# A minibinder at the surface of a prevent-host-death protein

The target was a prevent-host-death family protein from Bacteroidota, possibly a single domain of it.

Target sequence: MSNETETLKDKLVSHHEGTHAKISFVEGKPIAVVEANSTYIPIEEFKKTFEEIGKLVESKKISKLIFDKRKLTVFHQPSMEWYFTEWKEQMWHKGLKTHRKILPDNKVFQQSVKIGREKIKEENPNLKFNEMDIQYKDSLQDAIDN

Starting minibinder, 77 residues: QPPLTPEEQEQLRKHIRGVIAVARGVLAKGEASEEYLDVFRWHLKFFQEVAVNPSEETRRLLEELRRLIEEIERRLQ

Folding the sequences together gives this model.
Amino acid sequence: MSNETETLKDKLVSHHEGTHAKISFVEGKPIAVVEANSTYIPIEEFKKTFEEIGKLVESKKISKLIFDKRKLTVFHQPSMEWYFTEWKEQMWHKGLKTHRKILPDNKVFQQSVKIGREKIKEENPNLKFNEMDIQYKDSLQDAIDN
Amino acid sequence: QPPLTPEEQEQLRKHIRGVIAVARGVLAKGEASEEYLDVFRWHLKFFQEVAVNPSEETRRLLEELRRLIEEIERRLQ
């Protein structure tokens, strides 16, 4: 399903547009959205993007982050390790405790993402990541609402 | 691991092709790094574990990804 056909009830406000990823927030709600705009996000841009989200979390008191991965064909398991073990820990203490992920319509990709997440949970049982509300959603509006 | 259905086998090939394209781009742009190498190694291991009795086309894609990983390793040495 293309993002271009999705109709939203809520209004997104653009915060930062990189070459391969875009950051927005939902007007009137403590919800940020990061959207992959290509088949991959270079590792250095991935790190910079999440540093920018951290600034938004602090300034807008963001409590939910939606990661729209529908255009990706590669996920960044090693840089997602930094994401889970360092970035998310910092964000938890700033109030970001809810995460929603929209995966591409590819069962093998979905399986690879879920397996990668479970491996990080097993290797890091004491992280706040294990206390987070992480769910997979089929659309941006569903991720905003639930 | 249960065998993949034909649809799942095609989805696997699409995923492998995506990873191959990223690896080729990394080499072409001179952007090889240990972080990228770890991404590609993880995916190859995952694909090999999922691809029970892979088709000839799937085997060729896995071999190409392995070759690209070896090339990246050489550039980092």
């Amino acid at each position: 399903m293309s993002n271009e056909t999705e109709t939203l009830k809520d209004k997104l406000v653009s915060h930062h547009e990189g070459t391969h990823a875009k950051i927005s927030f939902v007007e009137g709600k403590p919800i940020a959205v990061v959207e992959a705009n290509s088949t991959y996000i270079p590792i250095e841009e991935f790190k910079k993007t999440f540093e920018e989200i951290g600034k938004l979390v602090e300034s807008k008191k963001i409590s939910k982050l939606i990661f729209d991965k529908r255009k990706l064909t590669v996920f960044h398991q090693p840089s997602m390790e930094w994401y889970f073990t360092e970035w998310k820990e910092q964000m938890w203490h700033k109030g970001l405790k809810t995460h929603r992920k929209i995966l591409p319509d590819n069962k093998v990709f979905q399986q690879s993402v879920k397996i990668g997440r479970e491996k990080i949970k097993e290797e890091n049982p004491n992280l706040k990541f294990n206390e987070m509300d992480i769910q997979y959603k089929d659309s941006l509006q569903d991720a905003i609402d639930n | 691991q249960p065998p993949l259905t034909p649809e799942e086998q095609e989805q696997l090939r699409k995923h492998i092709r995506g990873v191959i394209a990223v690896a080729r781009g990394v080499l072409a742009k001179g952007e090889a790094s240990e972080e990228y190498l770890d991404v590609f190694r993880w995916h190859l291991k995952f694909f090999q574990e999922v691809a029970v009795n892979p088709s000839e086309e799937t085997r060729r894609l896995l071999e190409e990804l392995r070759r690209l990983i070896e090339e990246i390793e050489r550039r980092l040495q």

Every structure and binding outcome here is a prediction drawn from a modeled interface, not a measurement.

The site comprised the target's stretch from Tyr40 to Lys47, a loop from Thr73 to His76 with the residues just after it, and a helix carrying Val108 through Ile115, preceded by Asn106. Two binder helices faced it: helix 1 through residues between Gln11 and Val22, and helix 2 through residues between Glu35 and Phe46. Each round edited the parent sequence, meaning the best design up to that point.

## The polar edges and the central loop

Round 1 looked at Glu35 to Met together with Tyr36 to Ile. The prediction was greatly reduced binding. Both original residues had rested against the target's Ile43, with Tyr36 hydrogen-bonding to its backbone and Glu35 forming a salt bridge to the target's Lys47. Neither new side chain could supply those polar interactions, but the variant had no reliable modeled placement, and neither edit could be blamed alone.

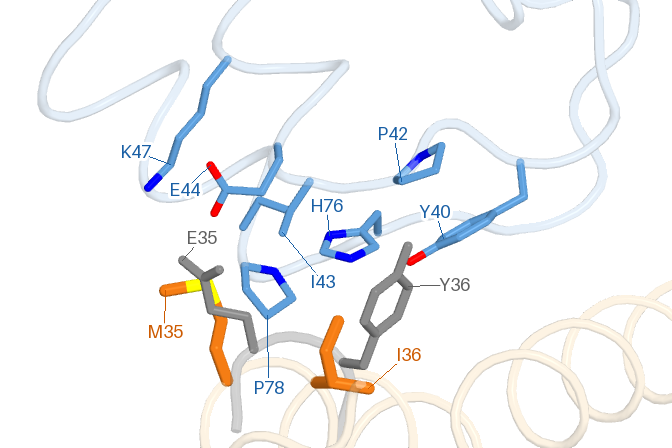
Glu35 to Met and Tyr36 to Ile, with old side chains in gray, new ones in orange, and target residues including Ile43, Glu44 and Lys47 in blue. The close-ups each come from a single predicted structure, whose polar contacts are dashed; the discussion ignores those that don't recur across predictions.

In round 2, the Lys14 to Glu variant was predicted to associate more readily than the parent sequence, and the edit was carried forward. This helix 1 position only grazed the target's Asn106 before and after, so direct contacts did not explain the gain. Reversing the charge may have suited a surface that included the target's Lys107.

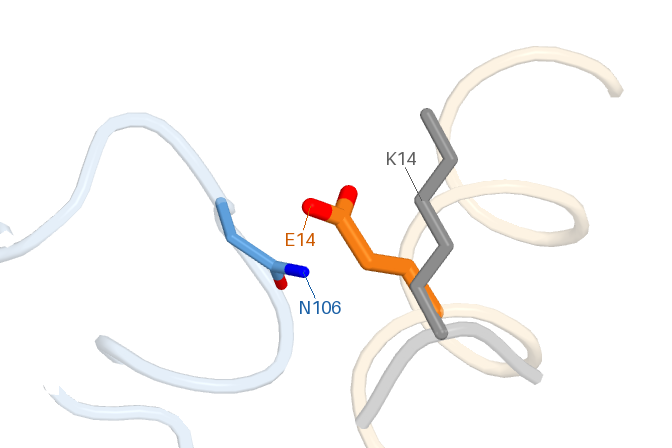
Lys14 to Glu beside the target's Asn106.

After Gly18 to His and Tyr36 to Met in round 3, the binder was predicted to hold the target more loosely than the parent sequence did. His18 leaned on the target's Thr73, which glycine had scarcely reached. Tyr36, which now lay against the target's Tyr40 and Ile43, gave way to a methionine that kept only Tyr40. Nearby, the binder's Glu35 lost its salt bridge but gained a hydrogen bond to the Ile43 backbone. Either edit could have carried the cost.

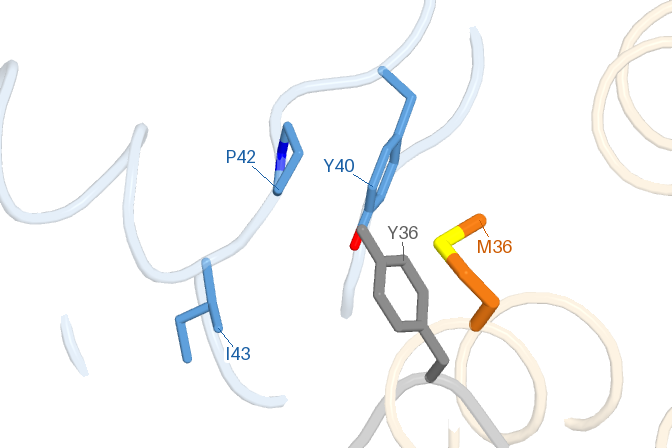
Tyr36 to Met with the target's Tyr40, Pro42 and Ile43.

Round 4 tried Val39 to Trp, and the predicted call was far weaker binding. In the parent sequence, this helix 2 valine lightly touched the target's Val74 and Phe75. No dependable bound arrangement emerged for the variant. The large indole ring probably needed more room than the loop allowed: a light contact need not mean an empty pocket.

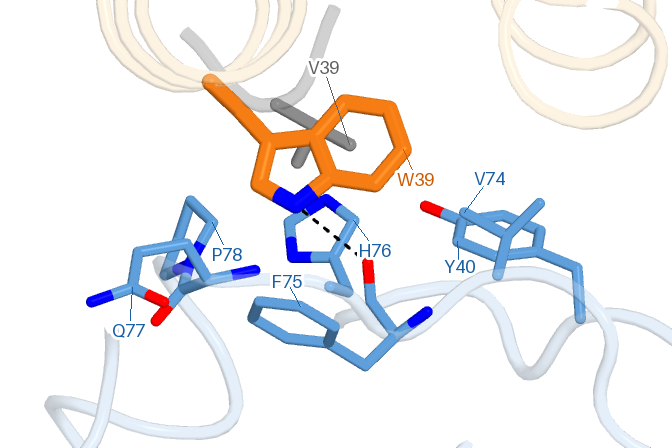
Val39 to Trp with the target's Tyr40 and Val74 through Pro78.

The Tyr36 to Leu variant of round 5 was expected to associate about as readily as the parent sequence, which was retained. Leucine gave up tyrosine's packing against the target's Tyr40 and Ile43, merely brushing Tyr40 and His76. The binder's Glu35 lost its salt bridge, while it and Val39 settled against His76. Those new contacts may have compensated, or the old ones may have mattered little.

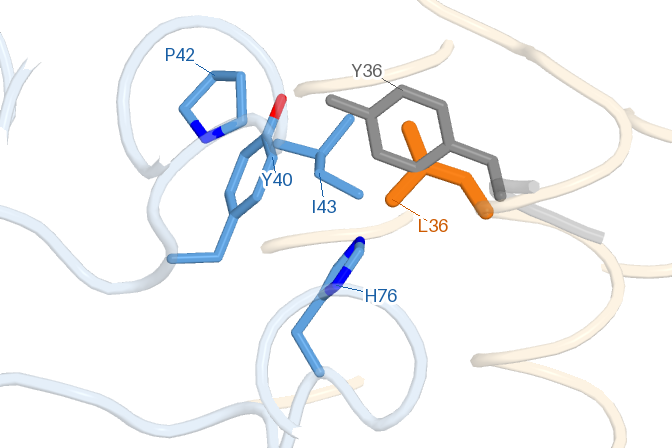
Tyr36 to Leu among the target's Tyr40, Pro42, Ile43 and His76.

After Glu35 to Asp in round 6, the modeled binder held on about as tightly as the parent sequence, and the edit was not kept. The shorter acid still met the target's Ile43 but no longer paired with Lys47. That suggested the salt bridge contributed little, as is common where water competes for charged groups.

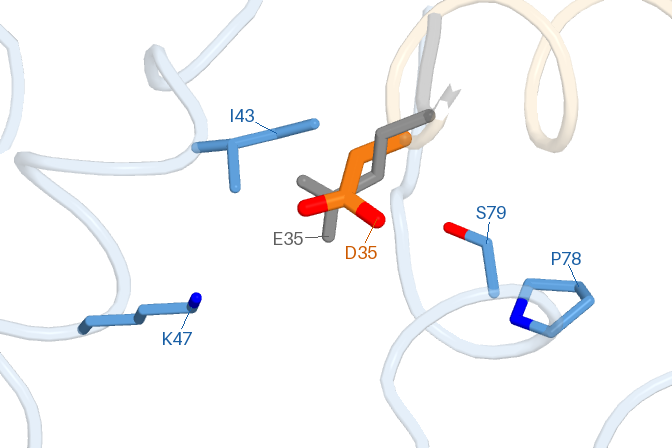
Glu35 to Asp near the target's Ile43, Lys47, Pro78 and Ser79.

## Along the target's helix and neighboring loops

Round 7 examined Gln11 to Leu, which sharply reduced predicted binding. On helix 1, Gln11 had nestled against the target's Asn106, made a backbone hydrogen bond with it, and bonded to the backbone of the target's Lys107. The variant could not be placed with confidence. Leucine's side chain cannot form hydrogen bonds, so the edit plausibly removed a polar anchor.

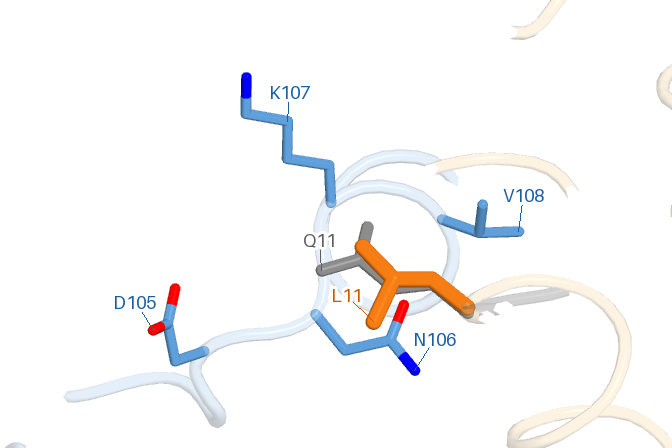
Gln11 to Leu with the target's Asp105, Asn106, Lys107 and Val108.

In round 8, the variant carrying Val22 to Ile and Phe46 to Ser was predicted to associate much less readily than the parent sequence. Val22 had contacted the target's Tyr40 and Val74, while Phe46 had covered Val108, Gln111, Ser112 and Ile115 on the target's helix. The new complex was too uncertain to interpret. Losing the broad aromatic ring seemed a likelier cause than adding one carbon to valine, though the edits were not separated.

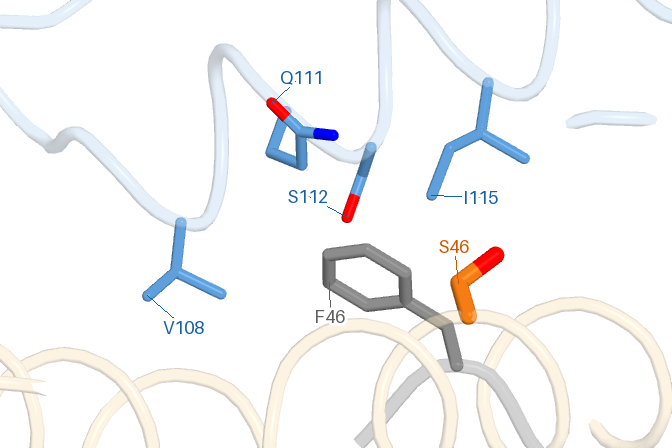
Phe46 to Ser facing the target's Val108, Gln111, Ser112 and Ile115.

Round 9 looked at Val39 to His, and the prediction was a large loss of binding. Valine's glancing contact with the target's Val74 and Phe75 gave way to no trustworthy arrangement. Histidine is smaller and more polar than tryptophan, yet both fared badly, suggesting that a rigid ring fitted poorly against this loop.

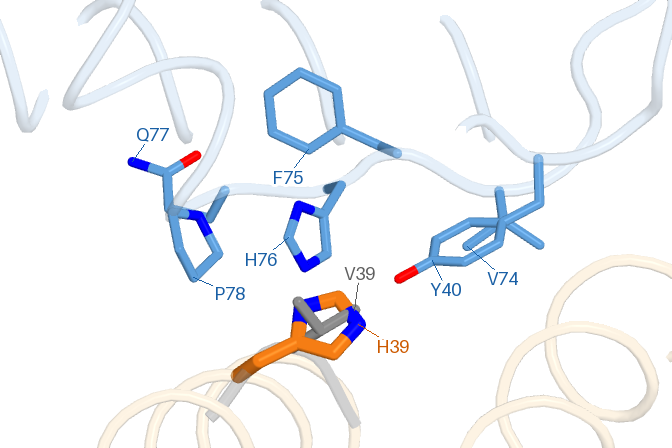
Val39 to His with the target's Tyr40 and Val74 through Pro78.

After Trp42 to Ser in round 10, the binder was expected to hold on far more loosely than the parent sequence. From helix 2, the tryptophan had spanned the target's loop at Phe75 and its helix at Ser112 and Gly116. The variant found no convincing placement, presumably because serine was much too small to bridge those surfaces.

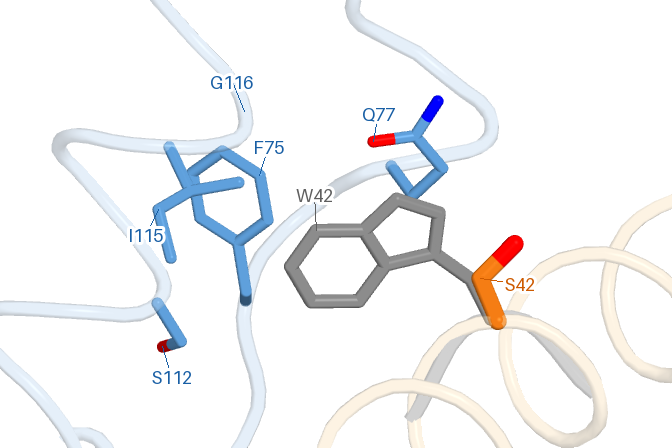
Trp42 to Ser, with the variant laid onto the earlier design's pose, near the target's Phe75, Gln77, Ser112, Ile115 and Gly116.

Round 11 tested Gly18 to Phe, for which the computed call was much weaker binding. Glycine had sat just within reach of the target's Thr73 and Val74, and the variant's position on the target was unresolved. Helix 1 may have passed too close to the loop for a bulky ring. That would also fit the milder loss in round 3, which included the smaller histidine here.

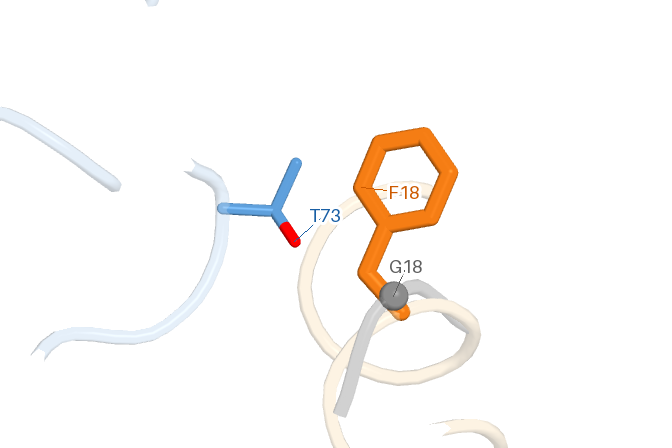
Gly18 to Phe beside the target's Thr73.

The Gln11 to Glu variant of round 12 was predicted to associate less readily than the parent sequence. It kept the hydrogen bonds to the target's Asn106 and Lys107 and even added packing against Lys107, so local contacts did not explain the decline. Farther away, the binder's Glu35 lost its salt bridge and Tyr36 left the target's Ile43, but round 5 had tolerated similar losses. A negative charge near the target's Asp105 was one possible cost.

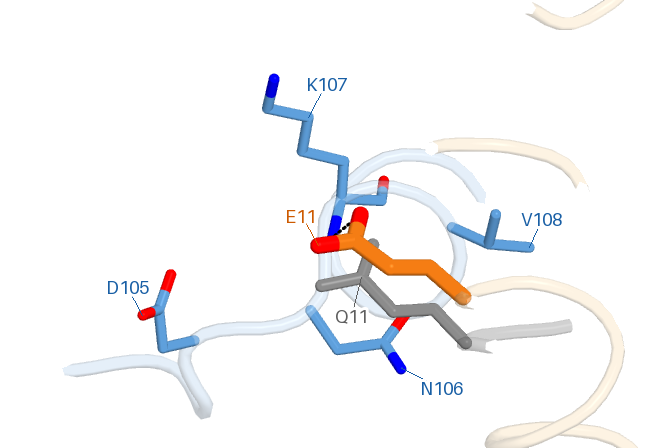
Gln11 to Glu with the target's Asp105, Asn106, Lys107 and Val108.

After His43 to Ile and Phe46 to Gln in round 13, the predicted grip was far looser than that of the parent sequence. His43 had rested on the target's Val74, and Phe46 on the helical patch from Val108 to Ile115. No reliable new contacts could be assigned. Both variants lacking Phe46 had fared very poorly, which pointed toward a need for its ring, although each carried another edit.

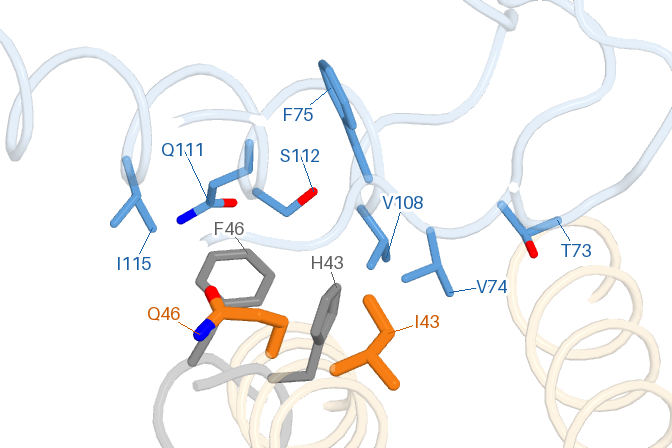
His43 to Ile and Phe46 to Gln with target residues including Val74, Phe75, Val108 and Ile115.

Round 14 looked at His15 to Tyr. The prediction was greatly enhanced binding, and the edit joined Glu14 in the parent sequence. Histidine had hydrogen-bonded to the backbone of the target's Thr73 and touched Phe109. Tyrosine traded that bond for one to the target's Ser112 and fitted against Thr73, Val108, Phe109 and Ser112. Its longer, hydroxyl-tipped side chain apparently filled the space between loop and helix while reaching a polar partner.

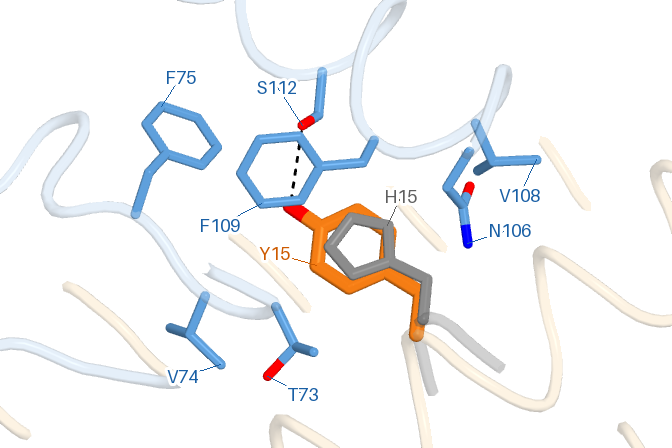
His15 to Tyr among target residues including Thr73, Val108, Phe109 and Ser112.

## Around the target's His76 and Tyr40

In round 15, the variant with Asp38 to Leu and Val39 to Ala was predicted to associate more readily than the parent sequence, and both edits were carried forward. Position 38 exchanged a faint contact with the target's Ser79 for one with His76. Ala39 sat snugly against His76, where valine had skimmed several residues. The binder's Glu35 gained packing with the target's Tyr40 and Pro42 and a hydrogen bond to Tyr40, while Val22 lost touch with Tyr40. Alanine may have let helix 2 settle closer, but removing the charge at 38 could also have helped.

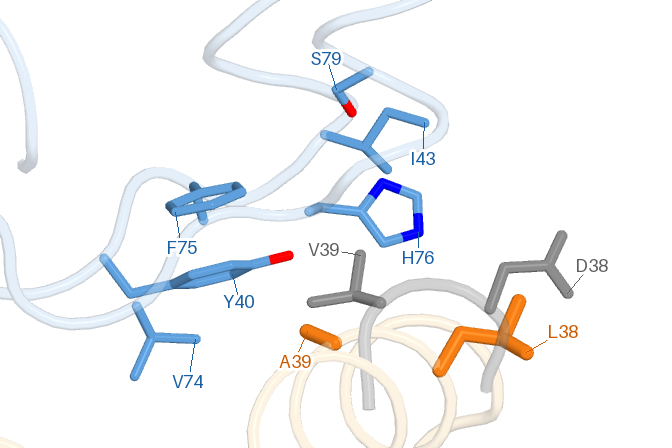
Asp38 to Leu and Val39 to Ala with target residues including Tyr40, His76 and Ser79.

After Leu38 to His and Val50 to Ala in round 16, the binder was expected to hold on about as tightly as the parent sequence, which stayed unchanged. His38 reached the target's Pro78 and hydrogen-bonded to Glu81, while Ala50 lost valine's slight contact with the target's Gln111. The binder's Glu35 left Tyr40 and Pro42 as its Tyr36 regained Ile43. Gains and losses may have balanced, so a new hydrogen bond was no guarantee of improvement.

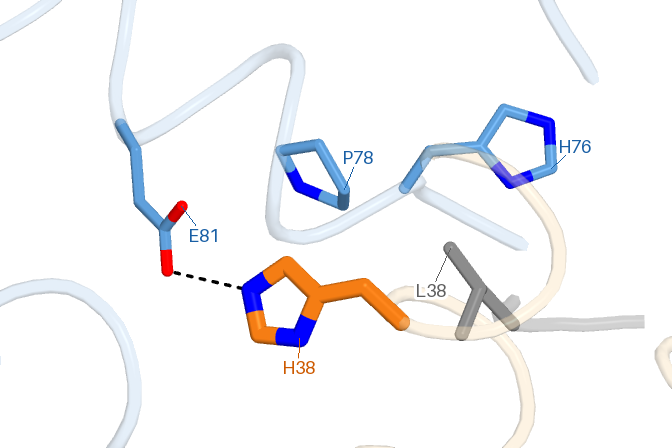
Leu38 to His near the target's His76, Pro78 and Glu81.

Round 17 tried Glu35 to Lys, which did essentially nothing to predicted binding and was not kept. Glutamate had contacted the target's Tyr40, Pro42, Ile43 and His76, with hydrogen bonds to Tyr40 and the Ile43 backbone. Lysine retained only the Ile43 packing, but the binder's Tyr36 took over the backbone bond. Such exchanges between neighbors may explain why this edge tolerated a charge reversal.

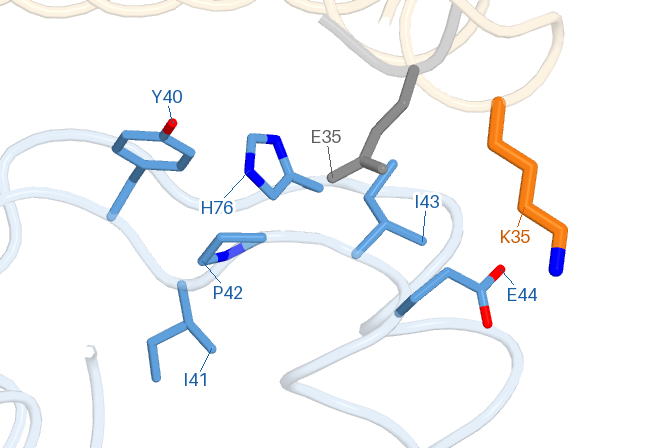
Glu35 to Lys with the target's Tyr40 through Glu44 and His76.

The Val22 to Ser variant of round 18 was predicted to associate about as readily as the parent sequence, so valine stayed. Serine left the target's Val74, met Tyr40 and hydrogen-bonded to His76. The whole binder shifted, its Gln11 gaining a bond to the backbone of the target's Asp105 and its Glu35 losing Tyr40 and Pro42. The altered fit appeared to trade one set of contacts for a comparable one.

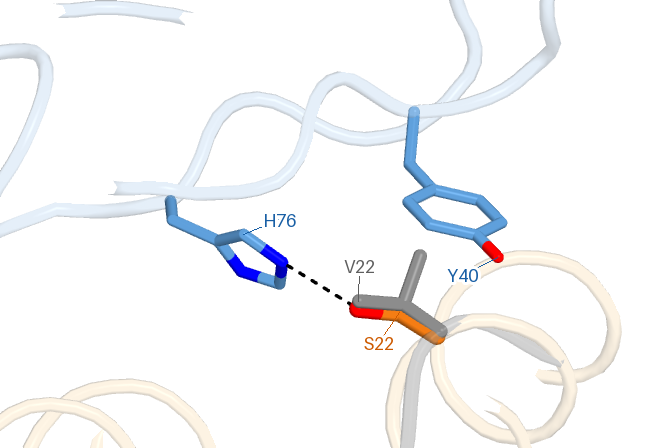
Val22 to Ser, with the old binder laid onto the new pose, beside the target's Tyr40 and His76.

## The whole interface

The best design overall came from round 15 and combined Lys14 to Glu, His15 to Tyr, Asp38 to Leu and Val39 to Ala. Its interface was modeled with confidence, and its predicted binding ranked far above that of the start.

Final sequence: QPPLTPEEQEQLREYIRGVIAVARGVLAKGEASEEYLLAFRWHLKFFQEVAVNPSEETRRLLEELRRLIEEIERRLQ

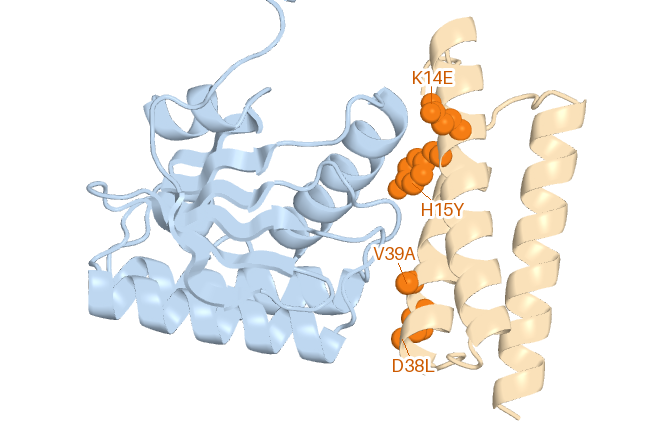
The final complex, with the target in pale blue, the binder in pale orange, and side chains that differ from the start as orange spheres.

The predictions favored an aromatic core on the binder, set against the target's central loop and adjacent helix: Tyr15 reaching the target's Ser112, Trp42 spanning loop and helix, and probably Phe46, whose evidence came only from paired edits. At the edge of that core they preferred a neutral, hydrogen-bonding glutamine at binder position 11, and glutamate over lysine at 14.

Close to the loop, they favored small binder residues, with glycine at 18 and alanine at 39, the latter tested only alongside Leu38. Positions 22, 35 and 36 each tolerated the single edits tried, although changing 35 and 36 together to Met and Ile was very costly. Above all, the predictions argued against putting rings at 18 or 39, making 11 hydrophobic, or replacing the core aromatics with small polar side chains.